Refining a nanobody against a VapC family toxin

The starting design is a 115-residue nanobody that sits against a VapC family toxin from Sphingomonas sp., with its CDR1 and CDR2 loops lying across two helical stretches of the target.

Target sequence: MSLLVVDASVVGPLVFEDERSTLTPAIEALIASQDCSTAAHWPLEVANLILMGVRRGRALVADAQQAFELLDGLGLALDTETGTRAWSASYQLASKHRLTLYDAAYLELAKRSSAGLLSLDKRLVEAALSEGVAVPVLP

Starting nanobody: QVQLVESGGALVQPGGSLRLSCAASGFTISGYKLRWYRQAPGKEREWVAGMIPTLGTLSYEDSVKGRFTISRDDARNTVYLQMNSLKPEDTAVYYCNVPKDGQYWGQGTQVTVSS

A model of the two together, with the target as the first chain:
């Protein structure tokens, strides 16, 4: 039983037809089997990802409303300290690893919670490994 | 206001079968991640099976794959765990769980597998 922080990058394979891959079942199984959390900005980030994907003509697996219902059903706990950490630990991690602040907030949460990090963002994963944050092995 | 109530736990012989039920009230199960956990005496609670209905995802702990099946009945608002080919090491209190706003747990149902 481990706690897993989930960032926005994992949403694409769940909601866009063109992102389905051999990784998708592994992502789904991890989310189904573990306690999951995310940073407070995750809902805005995923809504924007869907909005921009649709504007670019990408096909959703369903429609936007059904995608939001799917995402709500994943059981991710929203962090209550994301904003409090933004000007301190998260900023320091963003500066150290040359991440956006939004990405660094997921890493900060994983560190603070002693959680693993589930992300498809290579730079964020590299930063997590260098900070001693466990990253699930994906096929 | 969310309530989960497990039932169906019993004493069974090795090789036997049981079906556990978890009746939910205060929300509709079809939209949310649903899980079964178990806790043997003196051990930590461990995850057994999970489903994400909106994705159609089912996932099982390795030692129960092929023997246990998680399912749901939306009309009864109930989650099930069908347990076949039961072994003594399956002896535990079984809990259902919904990780919605504050994590909801049932009170558990005792399964004992003994000859």
């Amino acid at each position: 039983m481990s706690l897993l922080v989930v960032d926005a990058s994992v949403v694409g394979p769940l909601v866009f037809e063109d992102e389905r891959s051999t990784l998708t079942p592994a992502i789904e199984a991890l989310i189904a089997s573990q306690d999951c959390s995310t940073a407070a900005h995750w809902p805005l980030e995923v809504a924007n990802l869907i909005l921009m994907g649709v504007r670019r003509g990408r096909a959703l697996v369903a429609d936007a409303q059904q995608a939001f219902e799917l995402l709500d059903g994943l059981g991710l706990a929203l962090d209550t300290e994301t904003g409090t950490r933004a000007w301190s630990a998260s900023y320091q991690l963003a500066s150290k690893h040359r991440l956006t602040l939004y990405d660094a907030a997921y890493l900060e949460l994983a560190k603070r919670s002693s959680a693993g990090l589930l992300s498809l963002d290579k730079r964020l994963v590299e930063a997590a490994l260098s900070e001693g944050v466990a990253v699930p092995v994906l096929p | 206001q969310v309530q989960l109530v497990e039932s169906g736990g019993a004493l069974v012989q090795p090789g036997g079968s049981l079906r556990l039920s978890c009746a939910a009230s205060g929300f509709t199960i079809s939209g949310y991640k649903l899980r079964w956990y178990r806790q043997a005496p003196g051990k930590e609670r461990e995850w057994v099976a999970g489903m994400i209905p909106t994705l159609g995802t089912l996932s099982y702990e390795d030692s129960v794959k092929g023997r246990f099946t998680i399912s749901r009945d939306d009309a009864r608002n109930t989650v099930y765990l069908q347990m076949n080919s039961l072994k003594p090491e399956d002896t535990a209190v079984y809990y259902c769980n919904v990780p919605k706003d504050g994590q909801y747990w049932g009170q558990g149902t005792q399964v004992t597998v003994s000859s």

Numbering is sequential along each chain, not by an antibody scheme. Binder K33 and I52 reach both stretches, around target I31 and L74, while framework Y37 and W47 rest on target M1 and S33. All structures and binding effects here are computed, not measured.

Step 1 makes the replacements S59->T/Q103->H. Binder S59 grazes target A29, A32 and S33, and Q103 grazes target D35. The pair is predicted to be neutral, so the start remains the current lead. The threonine settles against target A32 and S33, apparently adding little, and the histidine stays peripheral.

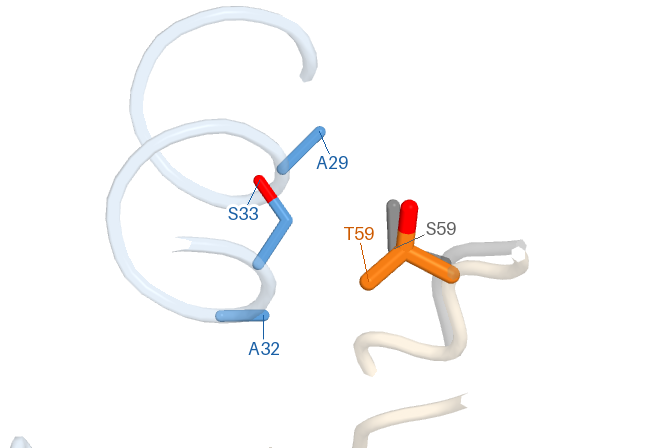
S59->T beside target A29, A32 and S33, with the old side chain gray, the new one orange and target residues blue. Each close-up shows one of several predicted models, with close polar atoms joined by dashes; the text goes by what most predictions agree on, which may be fewer bonds.

Step 2 tries T28->S/K33->I. Binder T28 has no stable contact, while K33 hydrogen-bonds to the backbone of target I31 and Q34 and lies against A32 and L74. This is predicted to be beneficial and becomes the current lead. The isoleucine touches target I31 and L74, binder Y32 meets target G73, and binder R35 gains bonds to the backbone of target I31 and A32, perhaps compensating for the lysine.

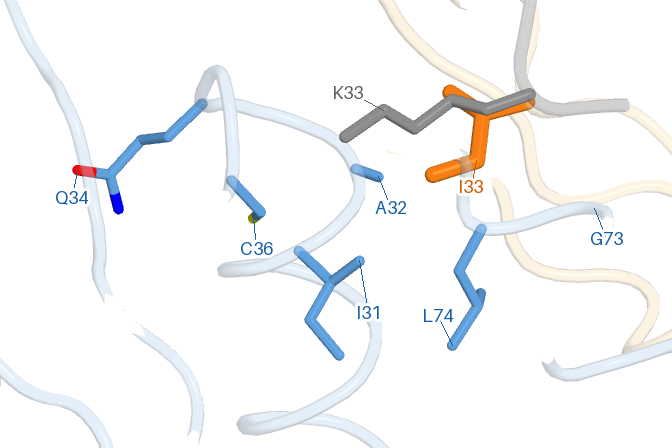
K33->I among target I31, A32, Q34 and L74.

Step 3 is I33->V/P99->V, where binder I33 touches target I31 and L74, and P99 rests on target G75. The predicted effect is deleterious. Binder V99 keeps the proline's contact, but V33 no longer reaches target I31, a likely source of the loss.

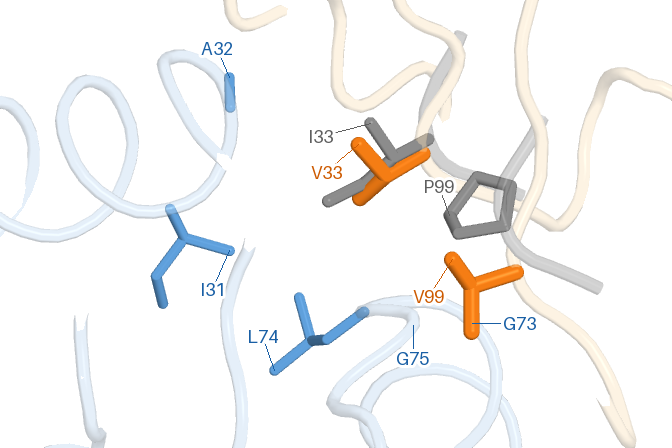
I33->V/P99->V near target I31, L74 and G75.

Step 4 alters the same residues, with the same contacts, through I33->K/P99->V. Predicted to be beneficial, it becomes the current lead. The lysine recovers its backbone bonds as R35 gives up its added ones, binder T54 bonds to the backbone of target L70, and binder Q103 to target D35. Only V99 now differs from the start, so it earns the net gain, perhaps by letting the loops settle differently. Comparison with step 3 also shows lysine favored over valine at binder position 33.

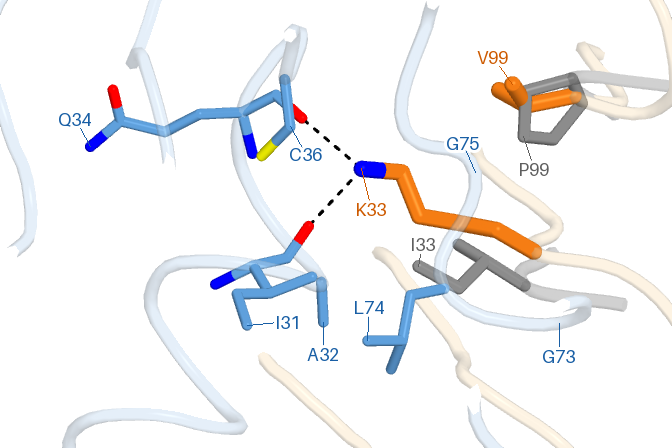
I33->K/P99->V near target I31, Q34, L74 and G75.

In step 5, T57->V/V99->G replaces a threonine hydrogen-bonded to target E28 and the valine on target G75. The prediction is strongly deleterious. Binder V57 touches E28 without a hydroxyl to bond with, and the glycine loses contact. Either loss could matter, and a new salt bridge from binder K100 to target D72 does not rescue the design.

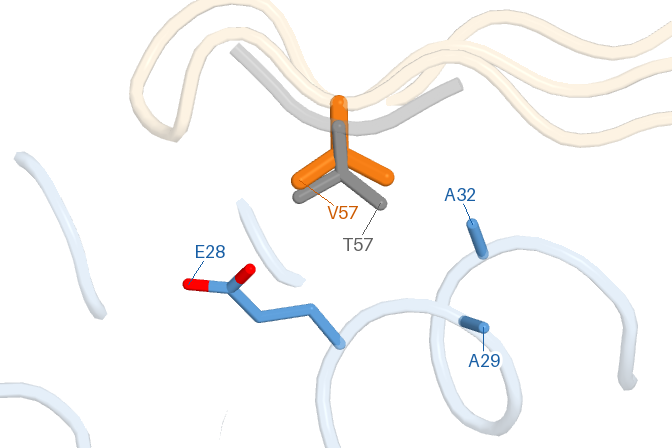
T57->V beside target E28, A29 and A32.

Step 6 brings R35->A/T54->S. The arginine forms a salt bridge with target D35 and bonds to the backbone of Q34, while the threonine holds target L70. This is predicted to be deleterious. Serine preserves the threonine's contacts but alanine keeps none of the arginine's, which points to the missing arginine.

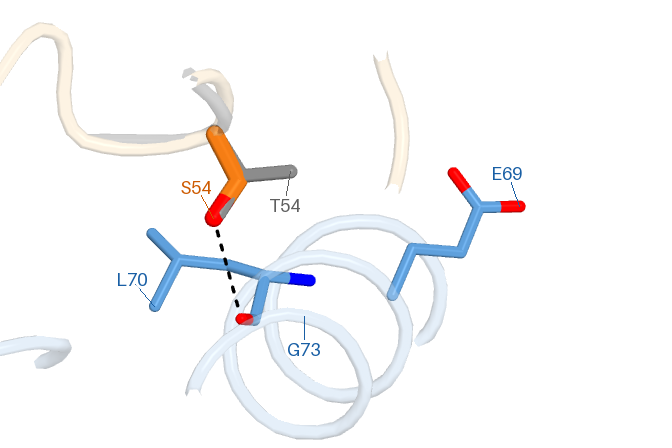
T54->S beside target E69, L70 and G73.

Step 7, R35->Y/V99->N, exchanges that arginine and the valine on target G75. It is predicted to be strongly deleterious. The tyrosine bonds to the target backbone at I31 and Q34, and the asparagine at G75, but the salt bridge is gone. Neutral hydrogen bonds may be poor substitutes for that charge pair.

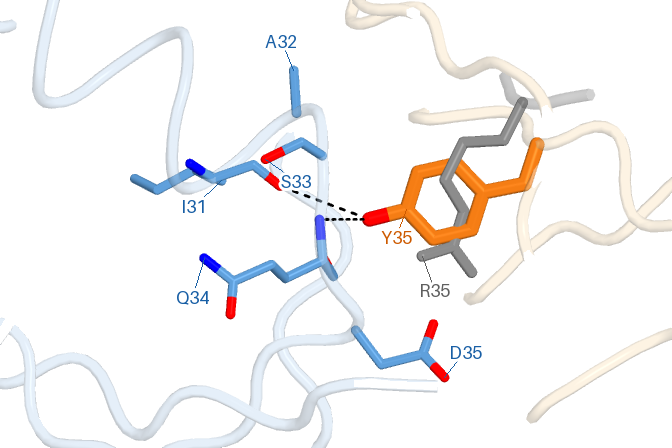
R35->Y beside target I31, Q34 and D35.

Step 8 tests Y32->R/I52->L. Binder Y32 skims target G73, and I52 nestles among target I31, A32 and L74. The predicted result is deleterious, despite a salt bridge from the arginine to target D72. Leucine trades target I31 for E28, and binder T54 loses its backbone bond, suggesting that side-chain shape matters in this nonpolar patch.

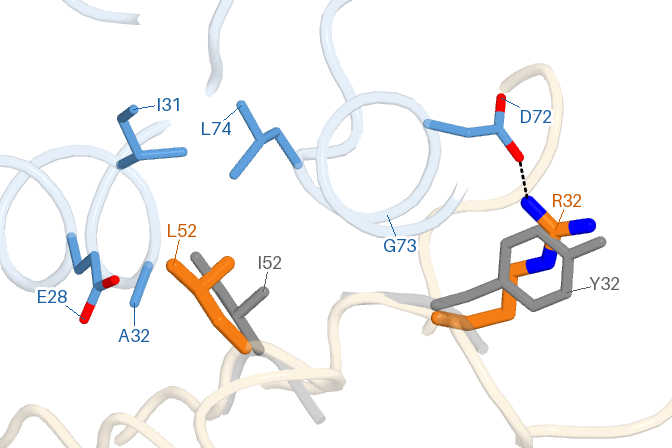
Y32->R/I52->L near target E28, I31, D72 and L74.

Step 9 makes R35->D/L55->Y, replacing the partner of target D35 and a leucine lying on target E28, L70 and L74. The pair is predicted to be strongly deleterious. No reliable pose emerges, so repulsion from target D35 and crowding by the tyrosine remain conjectures.

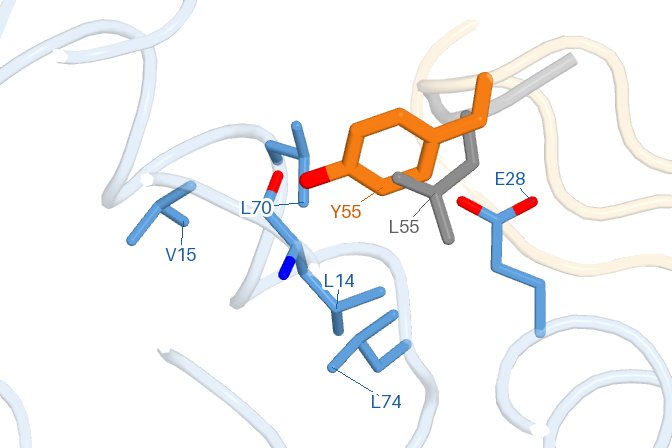
L55->Y overlaid on the earlier pose, near target E28, L70 and L74.

Step 10 applies Y32->W/T54->I to the tyrosine skimming target G73 and the threonine bonded to target L70. It comes out deleterious in the prediction. The tryptophan hardly engages, and binder L55 leaves target L74. The isoleucine touches target E69 and L70 but cannot make the hydroxyl's bond, a plausible cost.

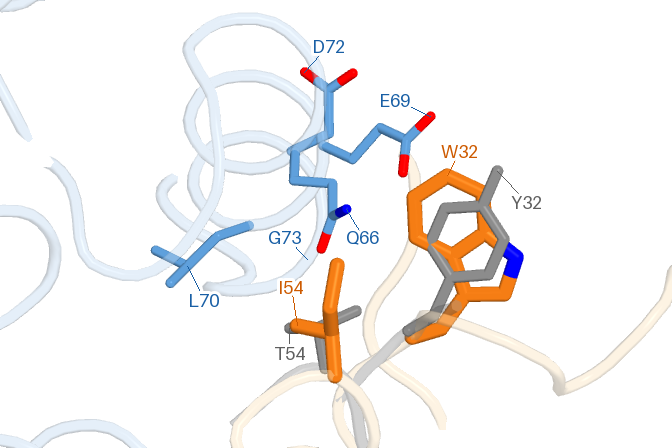
Y32->W/T54->I near target E69, L70, D72 and G73.

Step 11, Y32->N/V99->I, changes the residues beside target G73 and G75. The effect is predicted to be neutral, and the current lead stands. Isoleucine keeps the G75 contact and asparagine makes no lasting one, so the aromatic ring seems dispensable.

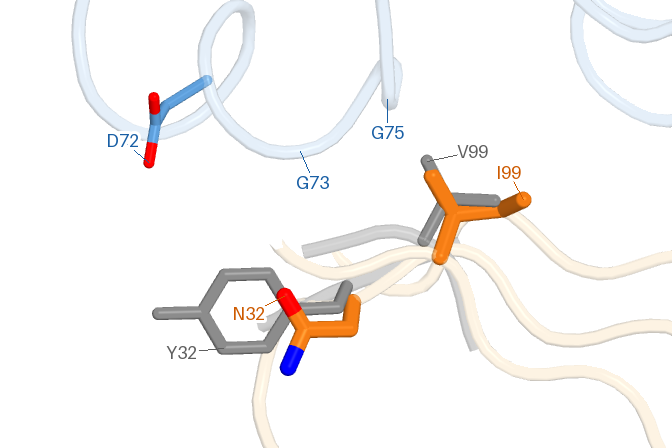
Y32->N/V99->I near target D72, G73 and G75.

Step 12 introduces G31->E/T57->K. The glycine brushes target G73, and the threonine bonds to target E28. This is predicted to be strongly deleterious. The glutamate stays marginal, while the lysine lies along target E28 and A29 and bonds to the backbone of P25. An opposite charge apparently cannot replace a short, well-placed hydroxyl.

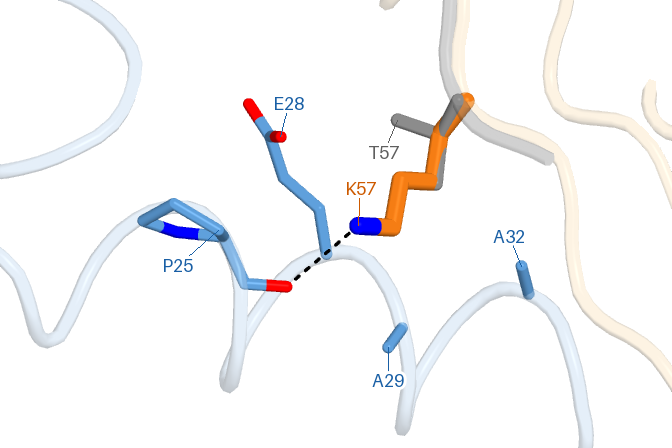
T57->K beside target P25, E28 and A29.

Step 13 uses G50->I/T57->N, changing a glycine that just reaches target A32 and the same threonine. The prediction is strongly deleterious, with no dependable pose to explain it. Crowding by the isoleucine or loss of the bond to target E28 could be responsible.

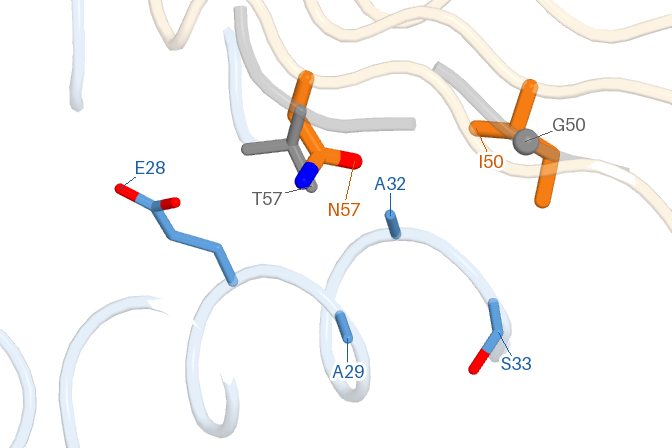
G50->I/T57->N near target E28, A32 and S33.

In step 14, K33->V/S59->N replaces the lysine bonded to target I31 and Q34 and a serine now resting on target A29. Together they are predicted to be strongly deleterious. Although the asparagine bonds to the A29 backbone, the lysine's side-chain bonds vanish, binder R35 loses its salt bridge, and binder T54 leaves target L70. The lysine may help position its neighbors.

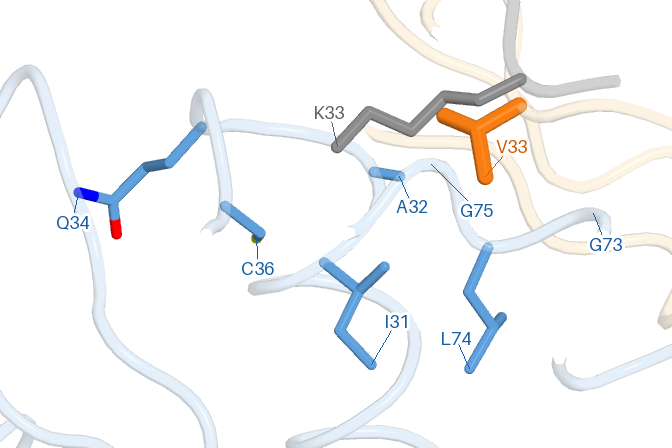
K33->V among target I31, Q34, G73 and L74.

Step 15 is Y32->W/I52->A, at the tyrosine near target G73 and the isoleucine against target I31, A32 and L74. Its predicted effect is strongly deleterious. The pose shifts, with the alanine and binder T54 meeting target E28 and binder L55 leaving target L70 and L74. The isoleucine's bulk probably keeps CDR2 seated.

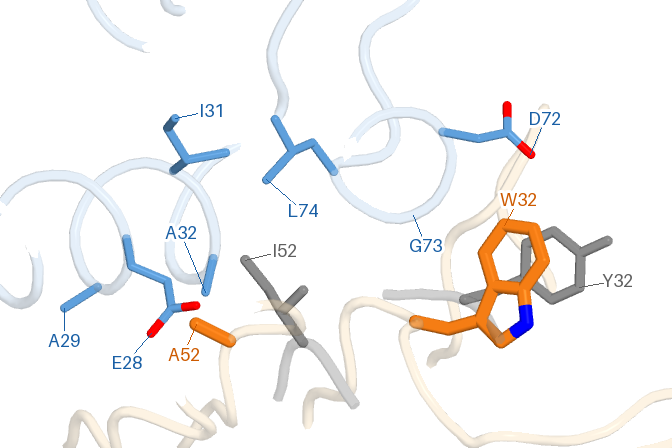
Y32->W/I52->A near target E28, I31, G73 and L74.

Step 16 tries R35->Y/L55->E on the arginine paired with target D35 and the leucine against target E28, L70 and L74. It is predicted to be strongly deleterious. The pose is too uncertain to read, but the positive charge is gone, and glutamate would likely suit neither the target's leucines nor its acidic E28.

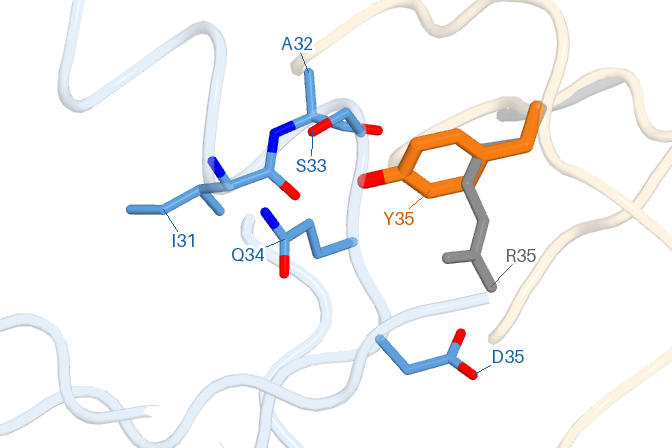
R35->Y overlaid on the earlier pose, near target Q34 and D35.

Step 17 makes S30->R/Y32->A. The serine has no stable contact, and the tyrosine only skims target G73. The pair is predicted to be beneficial and becomes the current lead. Neither new residue holds the target, but binder K33 gains a bond to the backbone of target L74, and binder T54 meets target G73. The effect looks indirect, whether through reduced bulk or long-range attraction to an acidic surface.

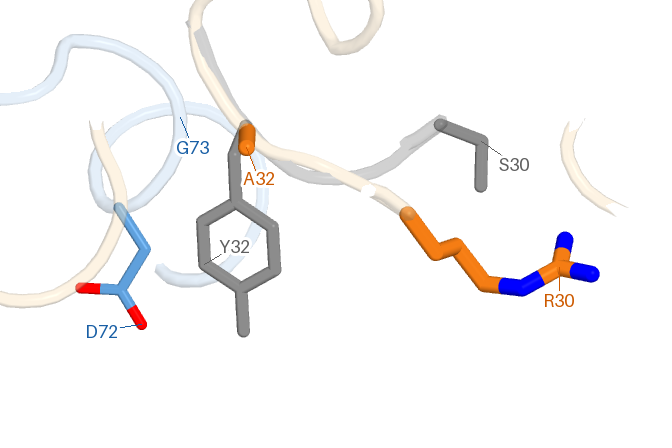
S30->R/Y32->A near target D72 and G73.

Step 18 tests T54->V/L58->I. The threonine bonds to the backbone of target L70 and touches L70 and G73, while the leucine has no steady partner. The prediction is strongly deleterious. Valine keeps the packing but loses the bond, and binder K33 loses its bond to target L74. Since valine nearly matches threonine in shape, the hydroxyl is the likely issue, though L58->I may contribute.

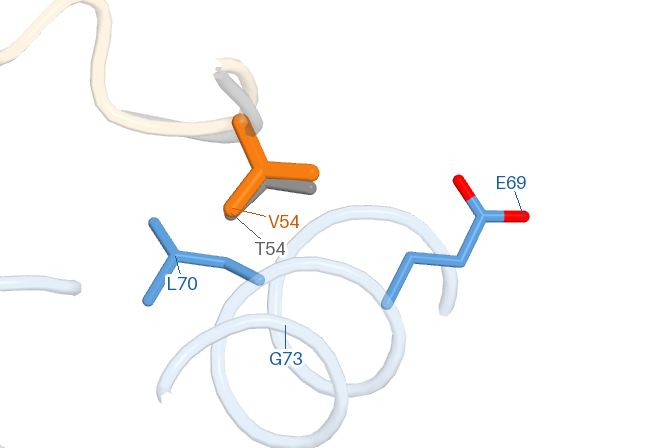
T54->V beside target E69, L70 and G73.

The best design comes from step 17 and carries S30->R/Y32->A/P99->V. Its interface is confidently modelled, and it is predicted to bind far better than the start.

Final nanobody: QVQLVESGGALVQPGGSLRLSCAASGFSIRGAKLRWYRQAPGKEREWVAGMIPTLGTLSYEDSVKGRFTISRDDARNTVYLQMNSLKPEDTAVYYCNVVKDGQYWGQGTQVTVSS

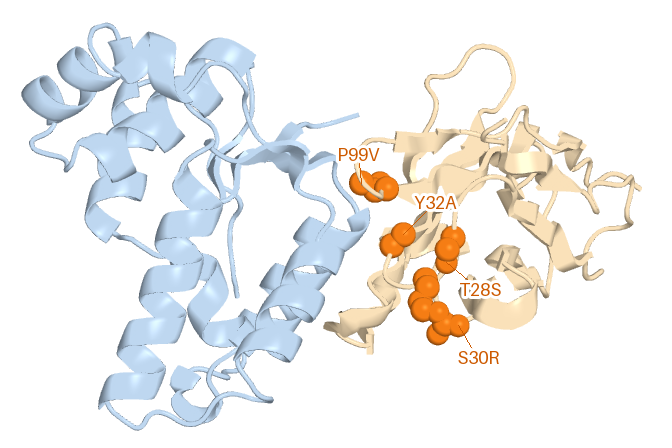
The final complex, with the target pale blue, the binder pale orange and side chains that differ from the start as orange spheres.

Against this target, the predictions favor hydrogen-bond donors around a compact nonpolar center. In CDR1, that means binder K33 reaching the target backbone at I31, Q34 and L74, although isoleucine also serves alongside P99, and binder R35 pairing with target D35. In CDR2, they favor aliphatic I52 and L55 over the patch formed by target I31, L70 and L74, flanked by small hydroxyls at binder positions 54 and 57 for the target's L70 backbone and E28 side chain. Valine or isoleucine at binder position 99 suits target G75, and a small residue at 32 does well together with arginine at 30.

Because replacements come in pairs, most single-position lessons are inferences. The predictions disfavor designs that remove binder R35 or either hydroxyl, put valine at 33, shrink or reshape I52, or make L55 aromatic or acidic, even when new contacts appear elsewhere.